How side chains shape a modelled antibody interface on a sigma-70 region 4 domain

The target here is the RNA polymerase sigma factor 70 region 4 type 2 domain-containing protein from Arcobacter sp. FWKO B, possibly one domain of it. The binder is an antibody Fv, a heavy-chain and a light-chain variable domain. Both the structures and the effects described below were computed by predicting each complex and scoring its interface; nothing was measured, and whether any of these designs really binds is unknown.

Target sequence: MAVLDITGAVASNIKILQGELKNEKELIEVLKKRLTKKEFKVFVAMEEGIDESKIADMVKMDEDGVAETYQTVIKKLNQEKLKQELTL

Starting design, heavy-chain then light-chain: VH: EVQLVQSGAEVKKPGESLKISCKGSGYDFRLYDIGWVRQMPGKGLEWMGVINHYTSFIRYSPSFQGQVTISADKSISTAYLQWSSLKASDTAMYYCARYPYYSASSSSGDYETVWGKGTTVTVSS VL: QSVLTQPPSASGTPGQRVTISCSGSSSNVGLYDVYWYQQLPGTAPKLFIYRNNKRASGVPDRFSGSKSGTSASLAISGLRSEDEADYYCAAWDSSTGSGVFGTGTKVTVL

Predicted complex (target, then binder):
Amino acid sequence: MAVLDITGAVASNIKILQGELKNEKELIEVLKKRLTKKEFKVFVAMEEGIDESKIADMVKMDEDGVAETYQTVIKKLNQEKLKQELTL
Amino acid sequence: EVQLVQSGAEVKKPGESLKISCKGSGYDFRLYDIGWVRQMPGKGLEWMGVINHYTSFIRYSPSFQGQVTISADKSISTAYLQWSSLKASDTAMYYCARYPYYSASSSSGDYETVWGKGTTVTVSS
Amino acid sequence: QSVLTQPPSASGTPGQRVTISCSGSSSNVGLYDVYWYQQLPGTAPKLFIYRNNKRASGVPDRFSGSKSGTSASLAISGLRSEDEADYYCAAWDSSTGSGVFGTGTKVTVL
């Protein structure tokens, strides 16, 4: 199954979201542009609720690396520059 | 304090419509999905569906698709579960639940599912 | 309906260790995090274990969760009378695109 709802997942992880997020296609394009390939995969899998050990295997990291990568994504999503690119 | 306040008990007859509610308080309702769970008398928990907090997209369990309607009104922090025509087999306890999300950076400490106290629905002739 | 199988009951005397299995498949327990809920008689369920093995706030450390393959387990060490309740596992299921609960286990303290 694809991500449960990537737009909702992004909205959940932005502490102060002003305005509306871009449509799903444009949102994904921004995420892929600003996140590394591994960062994008980790974010999507974590938000879908996939087991961390499975994510680690999927992205060829250990579980600590997955957790750090996820935290990096959350920090990036809360940067003003990226928030402006994600919103209309 | 985070709370989900559910509407009061309902006694209905078969064929009647019903809309029950779940109001969130003490948190930002727009950040969390709301799910619904049925528990028939003396039975286990059954996952019914969930509404996305941002897009309002709804996922239903296959057993409940087409049987109920889940909705929300974000302006009053309230989710709903609705039947167009009740059956006796709809007699049950209905819980709403606020789903956690994965971000460890959340300042609210919201890794927990928060449950409402439930709404008893009795459908009998 | 539930696709996660639990034993209908489990019992022990005070101080014993009780385990509850949760048998799923590669589309649920084998892929997604497992959650455990306690339901005391006449009350709403309460989250006890999230993300396979993490205790929710206020849950005693005698409760532990684990997962191997497509099966999960809840263990209660040092069983106490207040642990008498129904316990449910839960996970997301990719085959149906929905959440699923286990069939439930009634724990009795003898």
């Amino acid at each position: 199954m694809a991500v449960l709802d990537i737009t909702g997942a992004v909205a959940s992880n932005i502490k102060i979201l002003q305005g509306e997020l871009k449509n799903e296609k444009e949102l994904i394009e921004v995420l892929k542009k600003r996140l590394t390939k591994k960062e994008f995969k980790v974010f999507v899998a974590m938000e879908e609720g996939i087991d961390e050990s499975k994510i680690a295997d999927m992205v060829k990291m250990d579980e600590d690396g997955v957790a750090e990568t996820y935290q990096t994504v959350i920090k990036k999503l809360n940067q003003e520059k990226l928030k402006q690119e994600l919103t209309l | 304090e985070v709370q989900l306040v559910q509407s009061g008990a309902e006694v209905k007859k078969p064929g009647e419509s019903l809309k029950i509610s779940c109001k969130g308080s003490g948190y930002d309702f727009r950040l969390y999905d709301i799910g619904w769970v049925r528990q028939m008398p003396g039975k286990g928990l059954e996952w019914m569906g969930v509404i996305n907090h941002y897009t309002s997209f709804i996922r239903y369990s296959p057993s409940f698709q087409g049987q109920v309607t889940i909705s929300a009104d974000k302006s009053i922090s309230t989710a709903y579960l609705q039947w167009s025509s009740l059956k006796a087999s709809d007699t049950a306890m209905y819980y709403c639940a606020r789903y956690p999300y994965y971000s460890a950076s959340s300042s609210s400490g919201d890794y927990e599912t928060v449950w409402g106290k439930g709404t008893t629905v009795t459908v009998s002739s | 309906q539930s696709v996660l199988t639990q034993p209908p009951s489990a019992s022990g005397t005070p101080g014993q260790r009780v385990t509850i299995s949760c048998s799923g498949s590669s589309s649920n327990v084998g892929l997604y995090d497992v959650y455990w809920y306690q339901q005391l008689p006449g009350t709403a369920p309460k989250l006890f274990i999230y993300r396979n093995n993490k205790r929710a706030s206020g849950v005693p450390d005698r409760f532990s969760g684990s997962k191997s393959g497509t099966s999960a387990s809840l263990a209660i060490s040092g069983l106490r009378s207040e642990d008498e309740a129904d316990y449910y596992c839960a996970a997301w299921d990719s085959s149906t695109g929905s959440g699923v609960f286990g069939t439930g286990t009634k724990v009795t303290v003898l």

Residues are numbered sequentially along each chain, not by an antibody scheme. In the starting model, the heavy-chain lay over the target's N-terminal stretch and first helix. Its CDR-H2 residues Asn52, His53, Tyr54, Thr55 and Arg59 reached target residues from Leu4 to Leu21, and CDR-H3 touched Ser12, Asn13, Met46, Glu47 and Tyr70. The light-chain covered the acidic turn around target Gly49, Ile50, Asp51 and Glu52, with Arg51 and Lys67 forming salt bridges there. Each variant below is compared with the template, meaning the best-scoring design up to that point.

The first variant carried two heavy-chain substitutions, Leu31Asn in CDR-H1 and Tyr101Phe in CDR-H3. Leu31 had made a hydrogen bond through its backbone to target Ser12, and Tyr101 had rested against the same serine. Predicted binding was weaker, so the template stayed as it was. Asn31 only grazed target Ala11 and Ser12, while Phe101 kept its contact with Ser12. The lost backbone hydrogen bond may be part of the cost, though the pair was not tested apart.

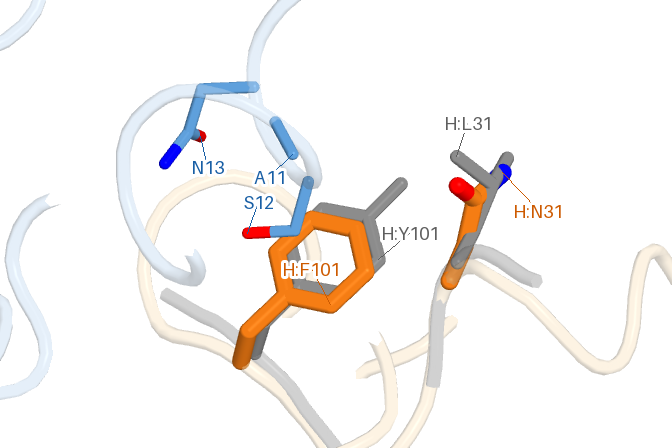
Close-up of heavy-chain Tyr101Phe and Leu31Asn, with the old side chains in gray, the new ones in orange and target residues Ala11, Ser12 and Asn13 in blue. Here and below, any dashes link polar atoms that lie close in one sampled model; some don't hold up in repeat predictions, and the text doesn't count them.

Next came heavy-chain Tyr54Leu in CDR-H2 with Tyr102Glu in CDR-H3. Tyr54 had lain against target Thr7, Ala11, Leu17 and Leu21, with a side-chain hydrogen bond to the backbone of Leu21. Tyr102 had covered target Met46, Glu47 and Gly49. The result was a large predicted loss, and the template was kept. The model could not place this variant reliably, so its new contacts can't be read. One plausible factor is that Glu102 brought a negative charge towards the target's own Glu47.

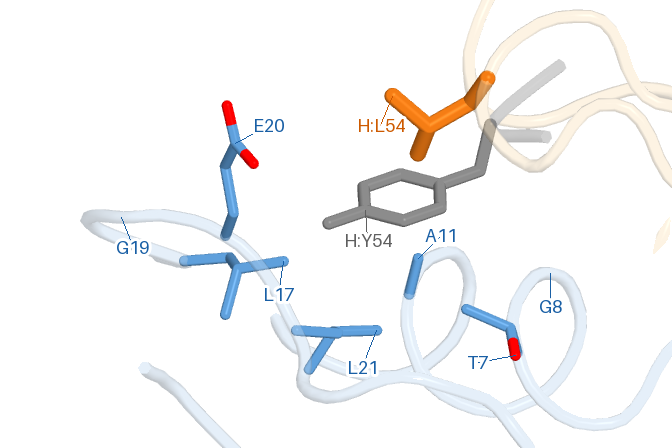
Close-up of heavy-chain Tyr54Leu, with target residues Thr7, Gly8, Ala11, Leu17, Gly19, Glu20 and Leu21 drawn.

Another variant changed the light-chain, with Tyr32Pro in CDR-L1 and Arg51Glu in CDR-L2. Tyr32 had rested on target Glu48, Gly49 and Ile50, and Arg51 had formed a salt bridge with target Glu52. Predicted affinity fell steeply, and the template did not change. Again the predicted placement was too uncertain to interpret contact by contact. Reversing the charge at position 51 would set glutamate against glutamate, which probably hurt, but the proline may have contributed as well.

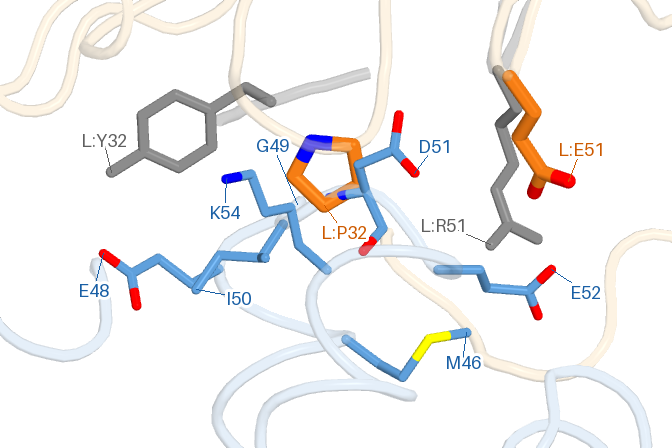
Close-up of light-chain Tyr32Pro and Arg51Glu, with the variant laid onto the earlier design's pose and target residues Met46, Glu48, Gly49, Ile50, Asp51, Glu52 and Lys54 drawn.

The fourth variant joined heavy-chain Thr55Ser in CDR-H2 to light-chain Gly30Asp in CDR-L1. Thr55 had hydrogen-bonded to target Asp5 and lain against Asp5 and Thr7; Gly30 had made only slight contact with target Lys54. This was a clear predicted gain, and the variant became the new template. Ser55 kept the hydrogen bond to Asp5, while Asp30 formed a salt bridge with Lys54. That pairing of opposite charges is the likelier source of the gain, though neither substitution was tried alone.

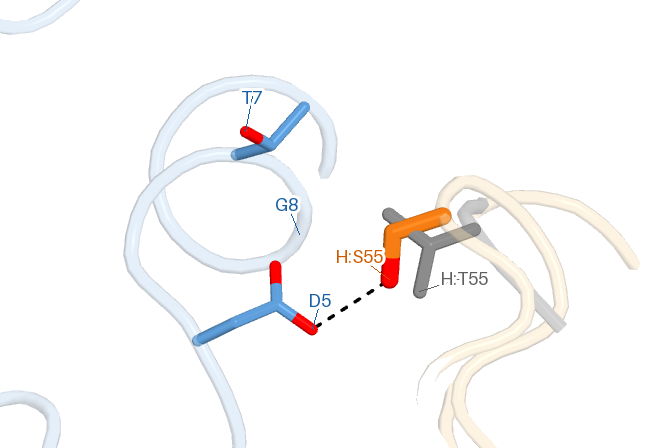
Close-up of heavy-chain Thr55Ser, with target residues Asp5, Thr7 and Gly8 drawn.

On that template, heavy-chain Ile51Val in CDR-H2 was combined with Tyr102His in CDR-H3. Ile51 had no lasting contact with the target, and Tyr102 now rested on target Met46 and Tyr70. Predicted binding was essentially unchanged, and the template was retained. Val51 still touched nothing steadily. His102 hydrogen-bonded to target Asn13 and lay against Asn13 and Glu47, so new polar contacts may have made up for the lost tyrosine contacts.

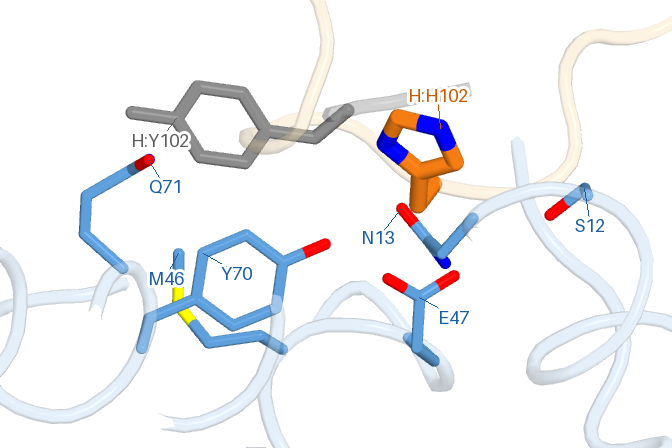
Close-up of heavy-chain Tyr102His, with target residues Ser12, Asn13, Met46, Glu47, Tyr70 and Gln71 drawn.

Then heavy-chain Phe57Tyr in CDR-H2 was paired with light-chain Asp30Glu in CDR-L1. Phe57 had lain against target Asp5, and Asp30 held the salt bridge with target Lys54. There was no real change in predicted affinity, and the template stood. Tyr57 touched target Val3 as well as Asp5, and Glu30 kept the salt bridge. Both substitutions were conservative, one preserving the aromatic ring and the other the negative charge, which fits the flat result.

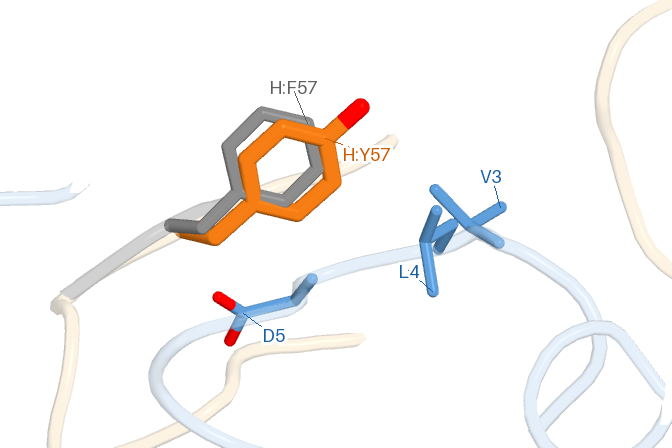
Close-up of heavy-chain Phe57Tyr, with target residues Val3, Leu4 and Asp5 drawn.

Heavy-chain Tyr54Pro in CDR-H2 and Tyr99Met in CDR-H3 were tried together. Tyr54 still reached target Thr7, Ala11, Leu17 and Leu21, and Tyr99 rested on target Met1. Predicted binding came out about level, so the template was not replaced. Pro54 kept only Thr7, and Met99 had no lasting contact. Light-chain Arg51 also lost its salt bridge with target Glu52. The contacts don't explain why so much could go at no predicted cost.

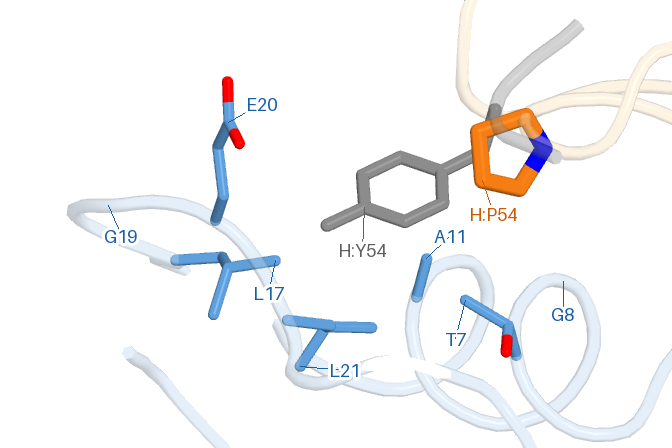
Close-up of heavy-chain Tyr54Pro, with target residues Thr7, Gly8, Ala11, Leu17, Gly19, Glu20 and Leu21 drawn.

The following variant had heavy-chain Ser105Gly in CDR-H3 and light-chain Tyr32Phe in CDR-L1. Ser105 had no steady partner, while Tyr32 lay on target Gly49 and Ile50. Predicted affinity neither rose nor fell appreciably, and the template remained in place. Phe32 covered target Glu48, Gly49 and Ile50, and Gly105 just brushed Gln71. Phenylalanine keeps the aromatic ring and loses only the hydroxyl, which probably mattered little in this setting.

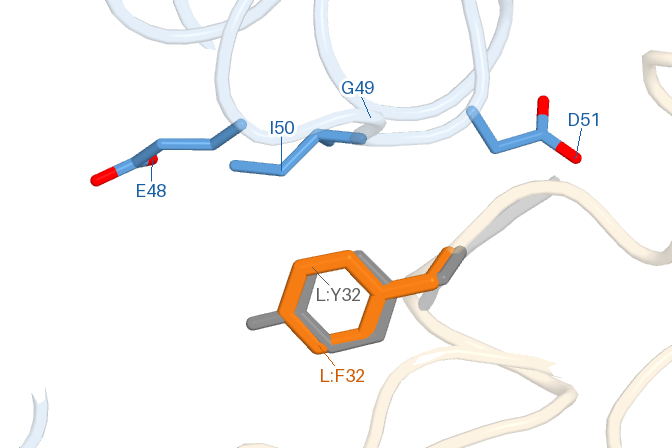
Close-up of light-chain Tyr32Phe, with target residues Glu48, Gly49, Ile50 and Asp51 drawn.

Heavy-chain Tyr54Ile in CDR-H2 came with light-chain Asp33Asn in CDR-L1. Tyr54 had its usual contacts with target Thr7, Ala11, Leu17 and Leu21. Asp33 shared a backbone-to-backbone hydrogen bond with target Gly49, but its negative charge sat close to target Asp51. The predicted outcome was a near tie, and the template was carried on. Ile54 barely met Ala11. Asn33 kept the backbone bond and added a side-chain hydrogen bond to Gly49's backbone. Easing the charge clash may have offset losses elsewhere, which included the salt bridge from light-chain Arg51 to target Glu52.

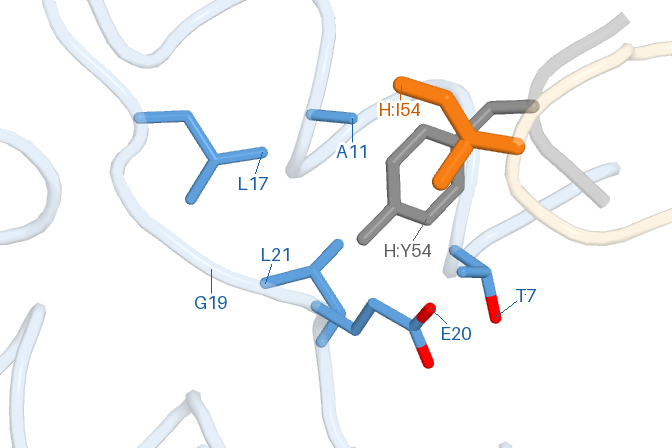
Close-up of heavy-chain Tyr54Ile, with target residues Thr7, Ala11, Leu17, Gly19, Glu20 and Leu21 drawn.

The next pair was heavy-chain His53Leu in CDR-H2 and light-chain Asp33Tyr in CDR-L1. His53 had no steady contact in this template, and Asp33 was as just described. Predicted binding was plainly stronger, and this variant became the template. The binder shifted on the target. Tyr33 lay against target Ile50 and Asp51, and its side chain hydrogen-bonded to the backbone of Glu52; Leu53 still touched nothing steadily. The larger aromatic surface at position 33 probably helped, although the shift also let heavy-chain Arg30 and Arg59 hydrogen-bond to the backbones of target Ile14 and Val3.

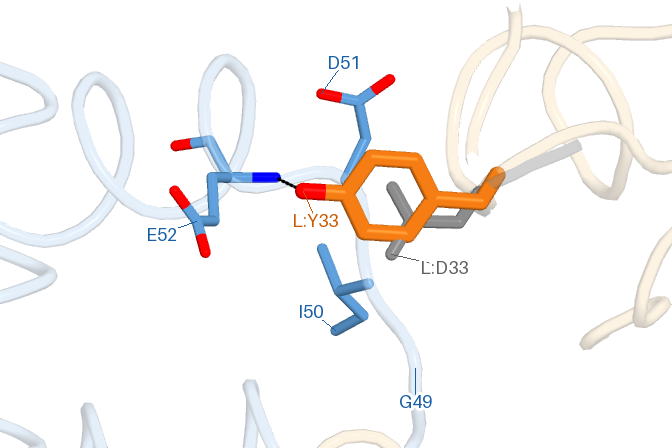
Close-up of light-chain Asp33Tyr, with target residues Gly49, Ile50, Asp51 and Glu52 drawn.

Heavy-chain Leu31Ser in CDR-H1 and Ala104Gly in CDR-H3 followed. Leu31 now rested on target Ser12, and Ala104 on target Tyr70. The variant showed a predicted loss and was set aside. Ser31 and Gly104 each made only fleeting contact. Arg30 and Tyr54 turned to target Glu20, with a salt bridge and a hydrogen bond, while Arg30 gave up the backbone of Ile14. The simplest inference is that two smaller side chains covered less of the target.

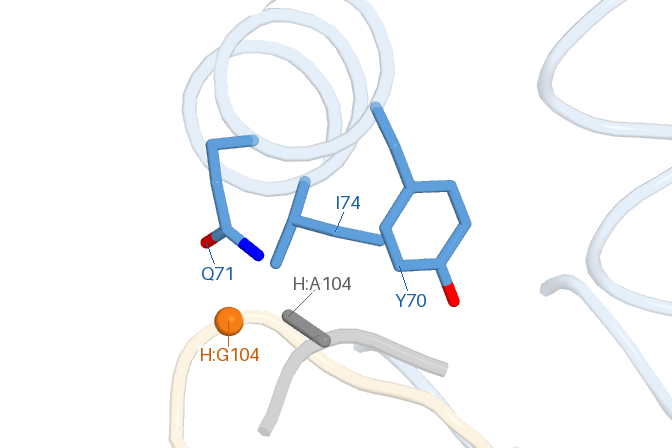
Close-up of heavy-chain Ala104Gly, with target residues Tyr70, Gln71 and Ile74 drawn.

Heavy-chain Tyr54Lys in CDR-H2 was then combined with light-chain Tyr32Phe in CDR-L1. Tyr54 had kept its contacts with target Thr7, Ala11, Leu17 and Leu21, and Tyr32 lay on Glu48, Gly49 and Ile50. Predicted affinity fell, leaving the template untouched. The binder shifted again. Lys54 hydrogen-bonded to the backbone of target Ala11 and touched Ala11 and Ser12, but heavy-chain Arg30 and Leu31 lost their contacts with Ile14 and Ser12. Phe32 had been neutral in an earlier template, so suspicion falls on the charged lysine, without proof.

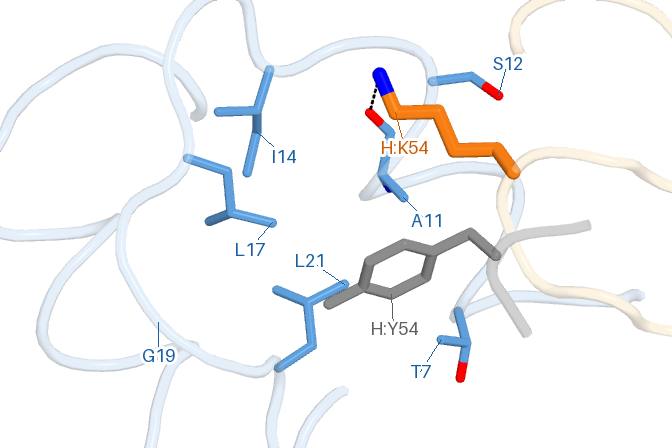
Close-up of heavy-chain Tyr54Lys, with target residues Thr7, Ala11, Ser12, Ile14, Leu17, Gly19 and Leu21 drawn.

Heavy-chain Tyr101Arg in CDR-H3 was paired with light-chain Trp92Leu in CDR-L3. Tyr101 by now only skimmed target Ser12, and Trp92 had no lasting contact. A predicted gain followed, and this variant became the template. Arg101 formed a salt bridge with target Asp5, hydrogen-bonded to its backbone and lay against Asp5 and Gly8; Leu92 merely brushed Glu48. Pairing a positive charge with Asp5 is the likely reason. Tyr54 gave up Thr7, Leu17 and Leu21 in exchange, while Tyr102 gained a hydrogen bond to target Glu52.

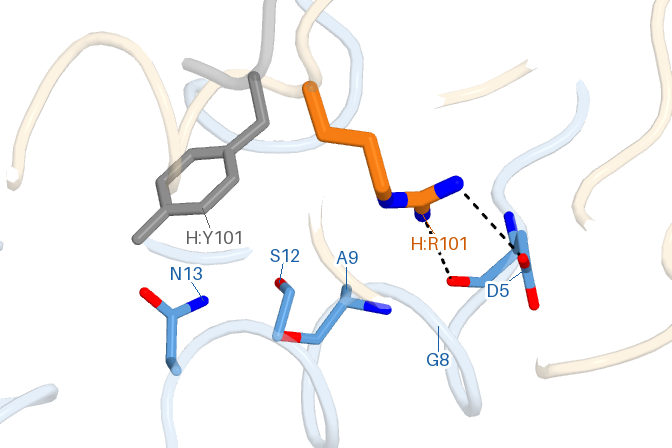
Close-up of heavy-chain Tyr101Arg, with target residues Asp5, Gly8, Ala9, Ser12 and Asn13 drawn.

Another variant held heavy-chain Ser103Tyr in CDR-H3 and light-chain Ser94Pro in CDR-L3. Ser103 had hydrogen-bonded to target Ser12 and rested on it, and Ser94 had backbone-to-backbone hydrogen bonds with target Met1 and Ala2. Predicted binding was weaker, and the template was held. Tyr103 scarcely met Met46, Pro94 had no steady contact, and neighbouring Tyr102 lost Met46, Glu52 and Tyr70. Tyrosine's bulk may be a poor fit where a small serine sat, but the proline could share the blame.

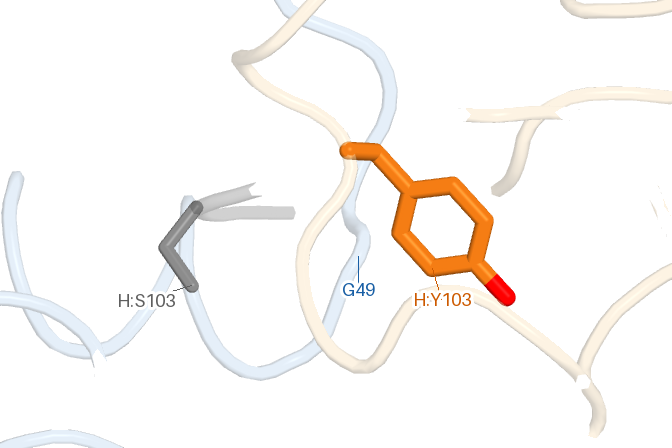
Close-up of heavy-chain Ser103Tyr, with the old binder laid onto the new pose and target residue Gly49 drawn.

Heavy-chain Arg30Tyr in CDR-H1 was tested with Phe57Leu in CDR-H2. Arg30 had hydrogen-bonded to the backbones of target Ala11 and Ile14 and lain against Ala11 and Ser12, while Phe57 covered Val3, Leu4 and Asp5. The predicted loss was large, and the template was unchanged. Tyr30 found no lasting contact, and Leu57 kept only Asp5. Losing arginine's hydrogen bonds probably mattered, with the smaller, non-aromatic Leu57 a possible second cause.

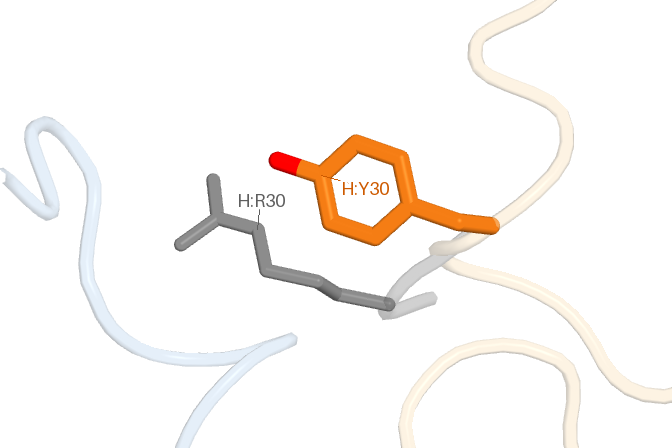
Close-up of heavy-chain Arg30Tyr, with the old binder laid onto the new pose and no target residue close enough to be drawn.

Heavy-chain Ser55Ile and Arg59Leu, both in CDR-H2, were also tried together. Ser55 had hydrogen-bonded to target Asp5 and rested on Thr7, and Arg59 had lain against Val3. Predicted affinity dropped, and the template again stayed. Ile55 touched Asp5 but, with no polar group in its side chain, could not keep the hydrogen bond, a likely part of the loss. Leu59 still covered Val3. Heavy-chain Arg30 also lost its contacts with Ala11 and Ser12.

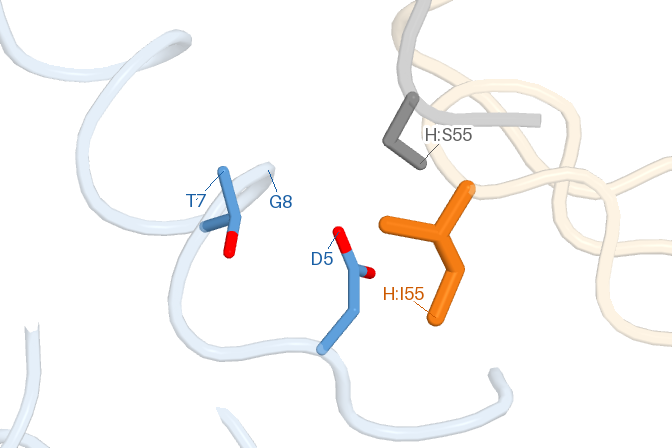
Close-up of heavy-chain Ser55Ile, with target residues Asp5, Thr7 and Gly8 drawn.

That was the last variant, so the best design overall was the one that introduced heavy-chain Arg101 and light-chain Leu92. It also carried heavy-chain Leu53 and Ser55 and light-chain Asp30 and Tyr33. Its predicted binding was far stronger than that of the starting design, and its interface was modelled with confidence.

Final design, heavy-chain then light-chain: VH: EVQLVQSGAEVKKPGESLKISCKGSGYDFRLYDIGWVRQMPGKGLEWMGVINLYSSFIRYSPSFQGQVTISADKSISTAYLQWSSLKASDTAMYYCARYPRYSASSSSGDYETVWGKGTTVTVSS VL: QSVLTQPPSASGTPGQRVTISCSGSSSNVDLYYVYWYQQLPGTAPKLFIYRNNKRASGVPDRFSGSKSGTSASLAISGLRSEDEADYYCAALDSSTGSGVFGTGTKVTVL

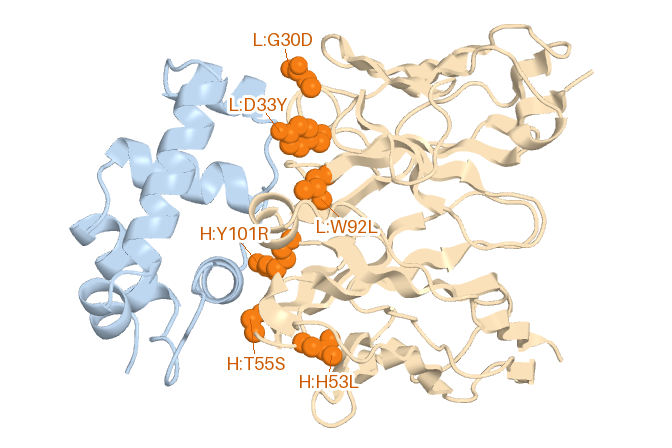
The whole final complex, with the target in pale blue, the binder in pale orange and the side chains that differ from the start as orange spheres.

What do the predictions favor against this target? Mostly, charges matched to its own. Target Asp5 was best met by heavy-chain Arg101, with a small polar residue, serine or threonine, at position 55. Target Lys54 called for an acid at light-chain position 30, where aspartate and glutamate did equally well. Around target Asp51 and Glu52, the models favored basic Arg51 and Lys67 and an aromatic Tyr33 in the light-chain. Glutamate at light-chain position 51 or heavy-chain position 102 appeared only in variants with large predicted losses, so extra negative charge facing this acidic turn looks like something to avoid.

On the target's first helix, heavy-chain Arg30 was worth keeping for its hydrogen bonds to the backbone, and Leu31 looked better than asparagine or serine. An aromatic residue suited heavy-chain position 57 and light-chain position 32, while Ser103 seemed best left small. Heavy-chain position 54 was more forgiving: proline and isoleucine were tolerated in an earlier template, whereas the variants with leucine and lysine lost. Every variant carried two substitutions, so these preferences are inferences, best checked one substitution at a time and then at the bench.